Substitutions in an antibody Fv against PemK

A leucine on a strand of the growth inhibitor PemK offers a nonpolar foothold in a site otherwise rich in arginine, lysine and other polar residues. Both chains of the starting antibody Fv reach it.

Target: MIRGEIWTVAGGVYTTKTRPAVIVQDGLFDATLSVVVAPMTSHLLDAPLMRIRIPAGEGGLSGLDRDSDVMVDKLTAVRRSNVLARVGRLTSEQLVEVERSLMAFLGLAR

Starting design: VH: EVQLVESGGGLVQPGGSLRLSCSASGFTFSNYAMHWVRQVPGKGLVWISFTNHNGLNIAYADSVRGRFIISRDNAKNTLYLEMNNLRGEDTAVYYCARQGRYIQDWGQGTLVTVSS VL: DIQLTQSPDSLAVSLGERATINCKSSQSLKDEDDDDIPDNWYQQRPGQPPRLLIHWTDNRASGVPDRFSGSGFGTDFTLTITSLQAEDVAIYYCQQNNYPSTTFGQGTKLEIK

In silico complex, binder last:
């Protein structure tokens, strides 16, 4: 698991149904029992400060079947045992967008 | 090319044990969840067991819980199914299957026959 | 657990015509985000392992001809084969994941009339 990869996750508050999620935790902390993720949804919302649109990846980098939003406002920790399988990854540009939105959402971009 | 090759099937008496193996190649095995699915000849597909990418999350169908043990060795790119206390109803072709977002690839299957 | 019921159990269709196979789920897996429930379709030709045809309700897998299509909403899903070919003789299964388990429909046998 690497930061910026998309994995299927389960068993969390926002993952009672399995869904793709972006790994946002830095590799320096790979020894933790849980991992911090940003869940994804195909229920698109036009809220660019909290939602980052990732296009479907028809065999592309993201591996997504449908256009999806990264839900920065639903950042959560999941147990590593509830990370099921790799879907794909974000581009470097998309990951930067997620990072900027996280900083803004958490009040760190002052 | 993705390949999944099951082995270890054969004839066994009721109450006996077998261990199935599924050798994987052509992909990064440790990125994927794996399933065992069985099919009685002439019948439909029946799911029996699942493990996530690292073996820490495991599930079984009720019909095999407590008798079958799924495991994986990511260093050897191999999925296992240990089958204990076998019954006639366990007679089937056993497939291993690879899951990313969905079950994408299947092996050719290995036949297990439970007969006295 | 989810139950998937396919209809019909068997179907005979003339070459070049349309075949329609239905799958009904015993429950809707719609969540608070109103995301689609994945419904997948598999083809199993005689003597072969299953092959993925359709993933996530309406996405054709790599190498699947465009005469195969999927659709569905809620608990009702459909596999459609237009311009039926001889090689399409097979058993077709719908499938849904219900973490931690998964479920297959009972199968629909497709034959040439």

Every structure here, and every gain, loss or tie in binding, is a computational estimate rather than a measurement. Numbering is sequential along each chain. Binder residues are marked VH or VL, and unmarked residues belong to PemK. Each variant is built on the current lead, initially the starting design.

1. Introducing VL D34Q and VL D58A is predicted to leave binding intact. In CDR-L1, either residue at VL 34 only grazes H43. In CDR-L2, alanine gives up a salt bridge with R66, which suggests that this charge pair is dispensable. Neither substitution is kept.

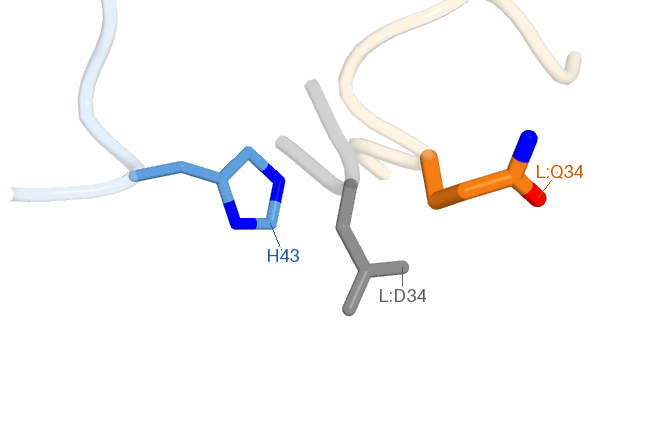
VL D34Q near H43, with the old side chain gray, the new one orange and the target's residues blue. Each close-up shows one of several predicted models, with close polar atoms joined by dashes; only those that persist from model to model count as bonds in the text.

2. After VL H55Y and VL Y99D, the modelled binder holds on far more loosely than the current lead. Framework position VL 55 keeps its hydrogen bond and packing with D65. In CDR-L3, however, tyrosine lies against A10, T18 and L84, whereas aspartate only brushes T18. Placing a short, charged group on this largely nonpolar patch is the likelier cause, though neither substitution is tested alone. Both are dropped.

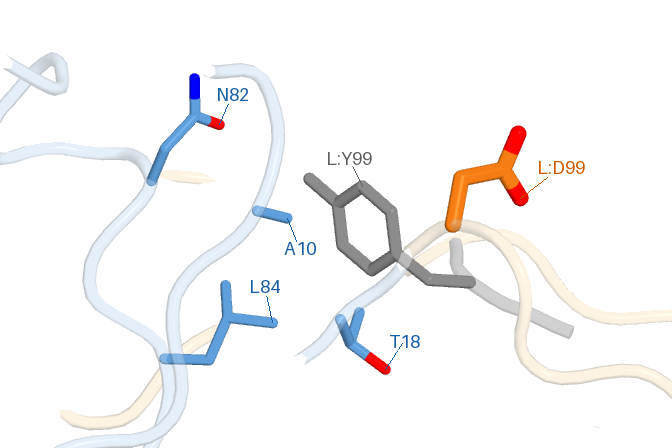
VL Y99D with A10, T18, N82 and L84.

3. The variant with VH H53I and VL Y99M is computed to be affinity-neutral. Methionine still covers A10, T18 and L84, so this patch seems not to require a ring. In CDR-H2, isoleucine stays against L84 but loses the backbone hydrogen bond to it, along with the W7 contact. VH A33 gains a backbone bond to L84, perhaps compensating. The current lead stands.

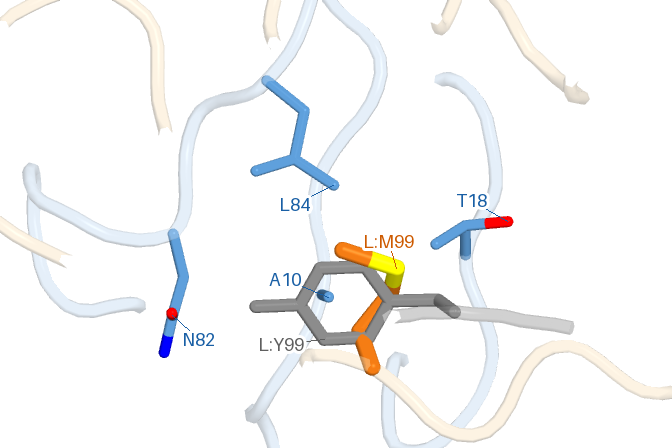
VL Y99M with A10, T18, N82 and L84.

4. The predicted effect of VH N52I is reduced target engagement. This CDR-H2 asparagine hydrogen-bonds to the backbone of S81 and V83 and rests on L84. Isoleucine touches S81 and L84, but its side chain cannot form hydrogen bonds. That loss probably outweighs the new polar contacts appearing in CDR-L1, and the asparagine stays.

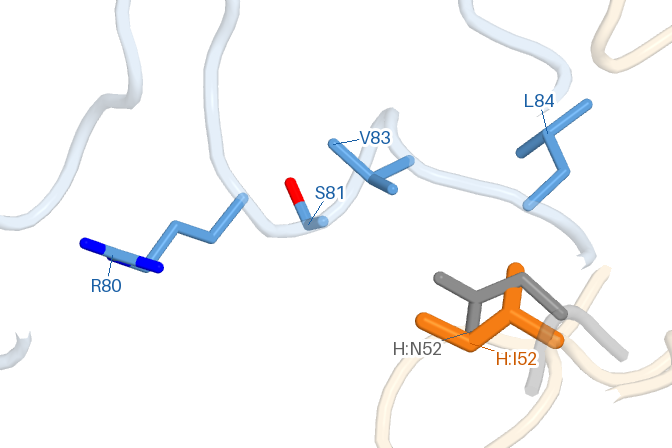
VH N52I with R80, S81, V83 and L84.

5. With VH G100A, predicted affinity rises. This CDR-H3 position only skims T8, A85 and R86 before and after, so contacts do not explain the gain. Alanine restricts the backbone more than glycine and may steady the loop while adding little bulk. This variant becomes the current lead.

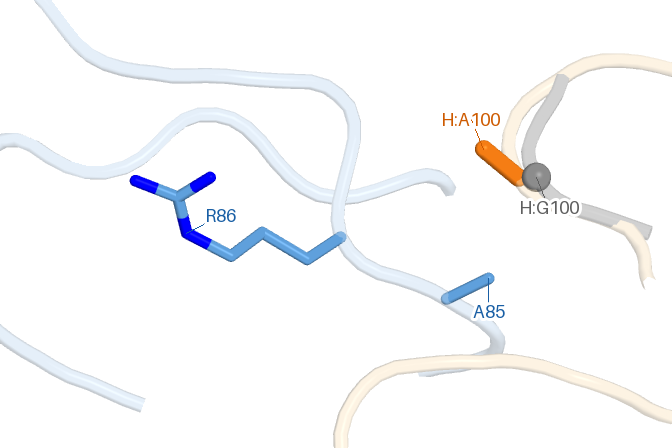
VH G100A near A85 and R86.

6. Introducing VH N31D is expected to leave binding about the same. In CDR-H1, both residues lie against W7 and R86 and share a backbone hydrogen bond with R86. The added negative charge makes no salt bridge, despite the nearby arginine. The current lead is unchanged.

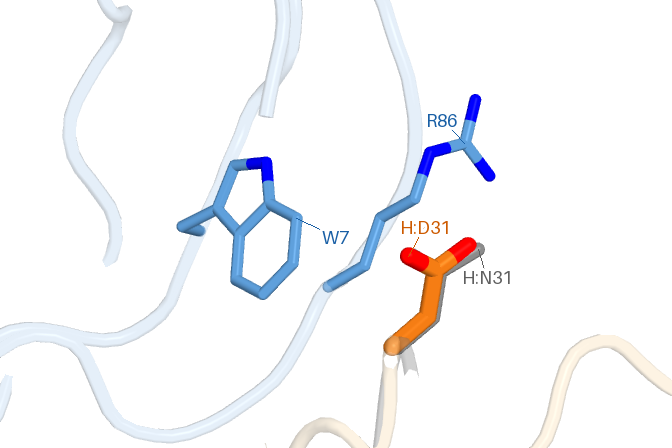
VH N31D beside W7 and R86.

7. After VH N31D and VL N98Y, the binder is predicted to hold on about as tightly as the current lead. The aspartate again preserves the W7 and R86 contacts, while VL 98 in CDR-L3 has no lasting contact with PemK as either residue. The pair is set aside.

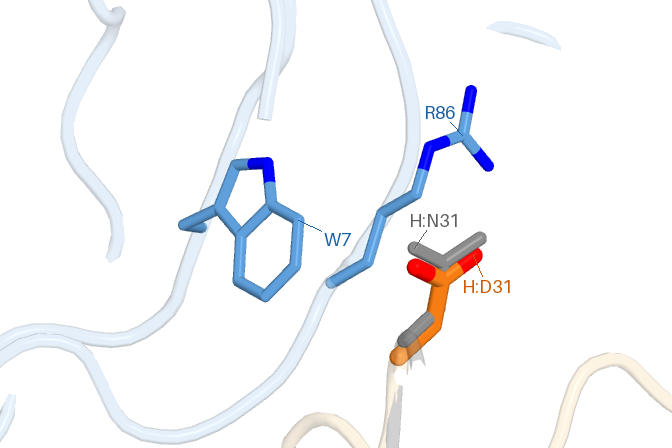
VH N31D in this variant, with W7 and R86.

8. The pairing of VL D35H and VL H55S is modelled as affinity-neutral. VL 35 trades hydrogen bonds with K17 and S42 for a hydrogen bond and packing with H43, and serine at VL 55 still bonds to D65. VL N59 gains contact with D65, while the salt bridges from VL D31 to R19 and VL D33 to K74 disappear. Gains and losses may cancel, and the current lead stays.

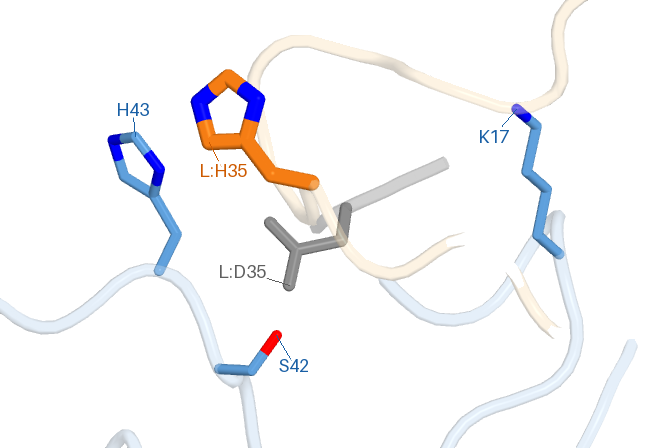
VL D35H with K17, S42 and H43.

9. Under VL D36N, computed target engagement is comparable to the current lead's. This CDR-L1 position loses its backbone hydrogen bond to K17, apparently at little cost, while VH R101 settles against T8. The substitution is not kept.

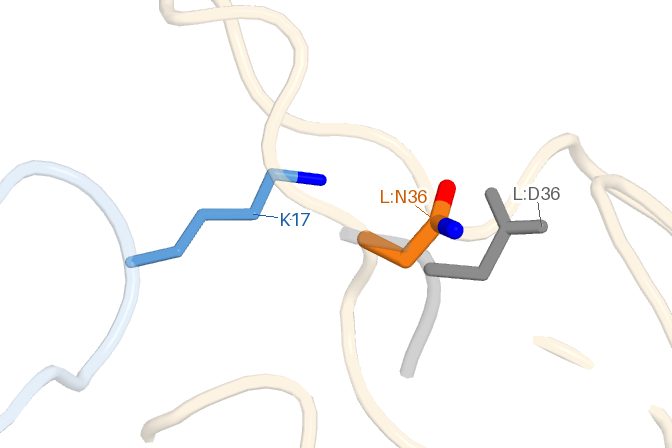
VL D36N near K17.

10. With VH S30A, VL D36W and VL A61L, predicted affinity holds steady. VH 30 gives up a glancing contact with W7, and VL 36 again loses its bond to K17. None of the new side chains engages PemK persistently, so the added hydrophobic surface seems to go unused. The current lead remains.

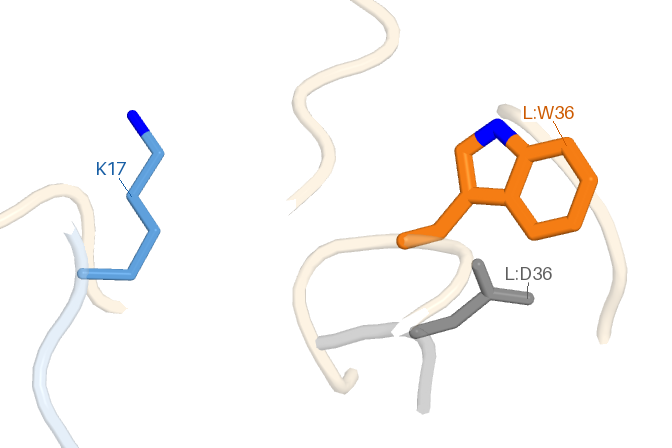
VL D36W near K17.

11. Introducing VH N31D and VH A33E is predicted to raise binding. VH D31 keeps its R86 contacts but leaves W7. Also in CDR-H1, glutamate presses against A85 where alanine only grazed L84 and A85, while VH F50 loses contact with L84. Since VH N31D alone is neutral, the gain points to VH A33E, by itself or in combination. Its longer reach may help, though it forms no salt bridge. Both substitutions enter the current lead.

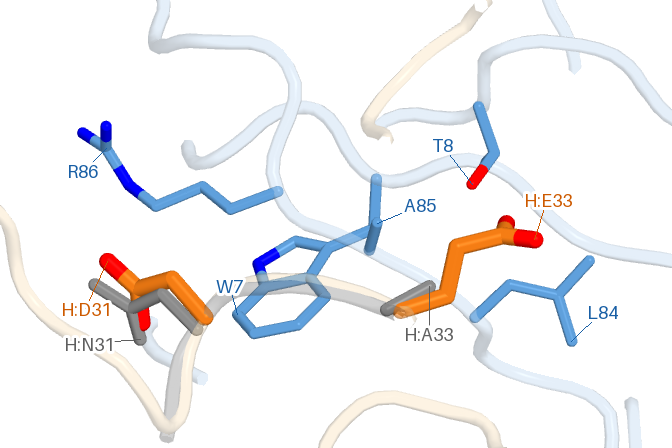
VH N31D and VH A33E with W7, T8, L84, A85 and R86.

12. After VH R101G, VL D33W and VL D58G, the modelled grip is far looser than the current lead's. Glycine in CDR-H3 loses the packing against V87. Tryptophan spreads across Y14, R19, P39, M71 and K74 but forfeits the K74 salt bridge. R66 loses both its salt bridge with VL 58 and its backbone hydrogen bond with VL W56. The blame cannot be divided, but the tryptophan's broad contact does not rescue the variant, which is discarded.

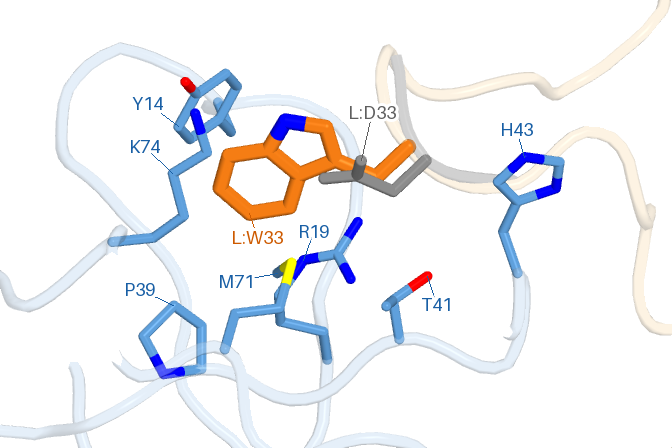
VL D33W with Y14, R19, P39, T41, M71 and K74.

13. The combination of VH H53F, VH Q99K and VL D33E is computed to be affinity-enhancing. Phenylalanine retains histidine's contacts with W7, V83 and L84 and may suit these nonpolar neighbours better. VH 99 remains at the fringe of A85. The longer acid at VL 33 keeps the K74 salt bridge and the backbone bond to T41, and now leans on R19 instead of M71. VL Y99 also gains a backbone bond with T16. No single substitution can claim the credit, and all three pass into the current lead.

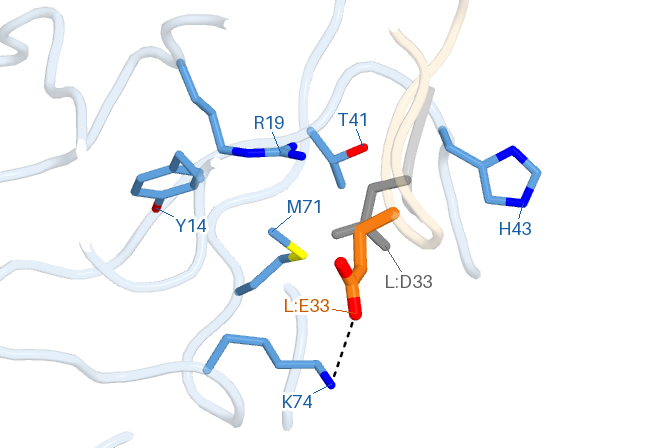
VL D33E with R19, T41, M71 and K74.

14. The expected effect of VH R101L, VL E33D and VL N59S is engagement comparable to the current lead's. Leucine loses arginine's P20 contact and D65 salt bridge but stays against V87, hinting that packing matters more than charge here. Aspartate leaves R19 yet still pairs with K74, and VL 59 shifts its hydrogen bond from the D65 backbone to R66. None is carried forward.

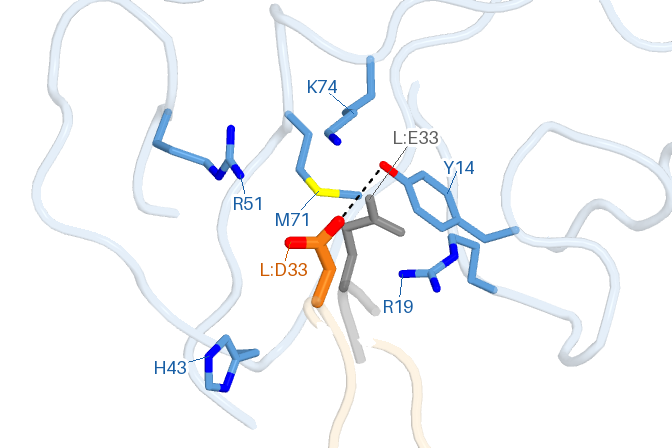
VL E33D with Y14, R19, M71 and K74.

15. With VH A100F and VL E33Y, predicted affinity falls. Phenylalanine adds a backbone hydrogen bond to T8 and packing against V87, although VH E33 loses touch with L84. Tyrosine lies against R19, M71 and K74 but gives up the K74 salt bridge and the T41 bond. As in variant 12, replacing this acid with a ring may be costly, though bulk at VH 100 could also contribute. Both are dropped.

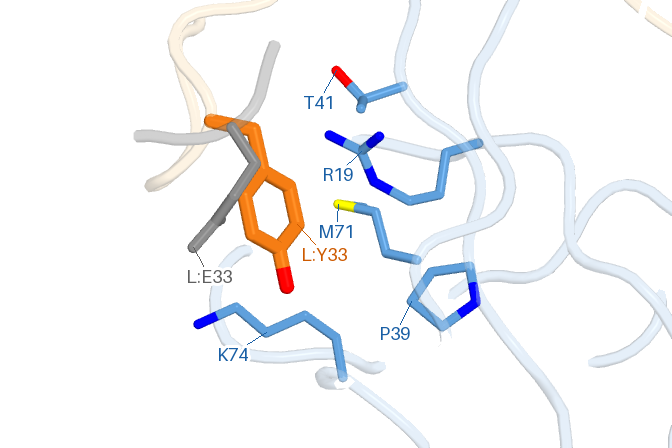
VL E33Y with R19, P39, T41, M71 and K74.

The best design overall is variant 13, carrying VH N31D, VH A33E, VH H53F, VH Q99K, VH G100A and VL D33E. It is predicted to bind far better than the starting design, and its interface is modelled with confidence.

Final design: VH: EVQLVESGGGLVQPGGSLRLSCSASGFTFSDYEMHWVRQVPGKGLVWISFTNFNGLNIAYADSVRGRFIISRDNAKNTLYLEMNNLRGEDTAVYYCARKARYIQDWGQGTLVTVSS VL: DIQLTQSPDSLAVSLGERATINCKSSQSLKDEEDDDIPDNWYQQRPGQPPRLLIHWTDNRASGVPDRFSGSGFGTDFTLTITSLQAEDVAIYYCQQNNYPSTTFGQGTKLEIK

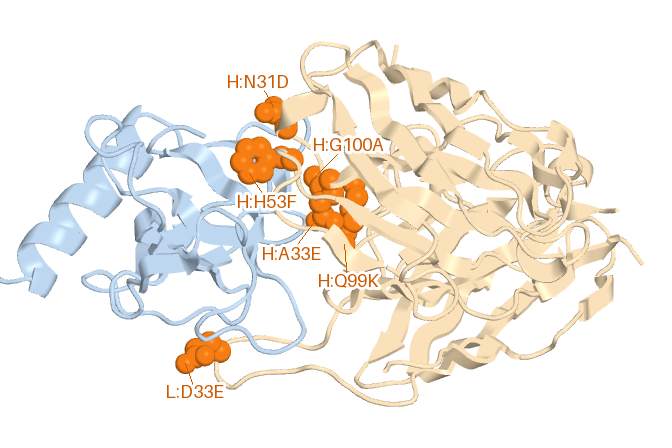
The final complex, with PemK pale blue, the binder pale orange and the side chains that differ from the start as orange spheres.

Against PemK, the predictions favor nonpolar cover around L84, flanked by polar contacts. That means tyrosine or methionine at VL 99, a hydrogen-bonding asparagine at VH 52, and a side chain at VH 101 long enough to reach V87. Alanine is preferred to glycine at VH 100, while glutamate at VH 33 and phenylalanine at VH 53 belong to favorable combinations. Facing K74, the predictions favor an acid at VL 33, whereas the acids at VL 34, 35, 36 and 58 appear replaceable. They argue against isoleucine at VH 52 and, less certainly because these come with other substitutions, against aspartate at VL 99, glycine at VH 101, a bulky residue at VH 100 and an aromatic ring at VL 33.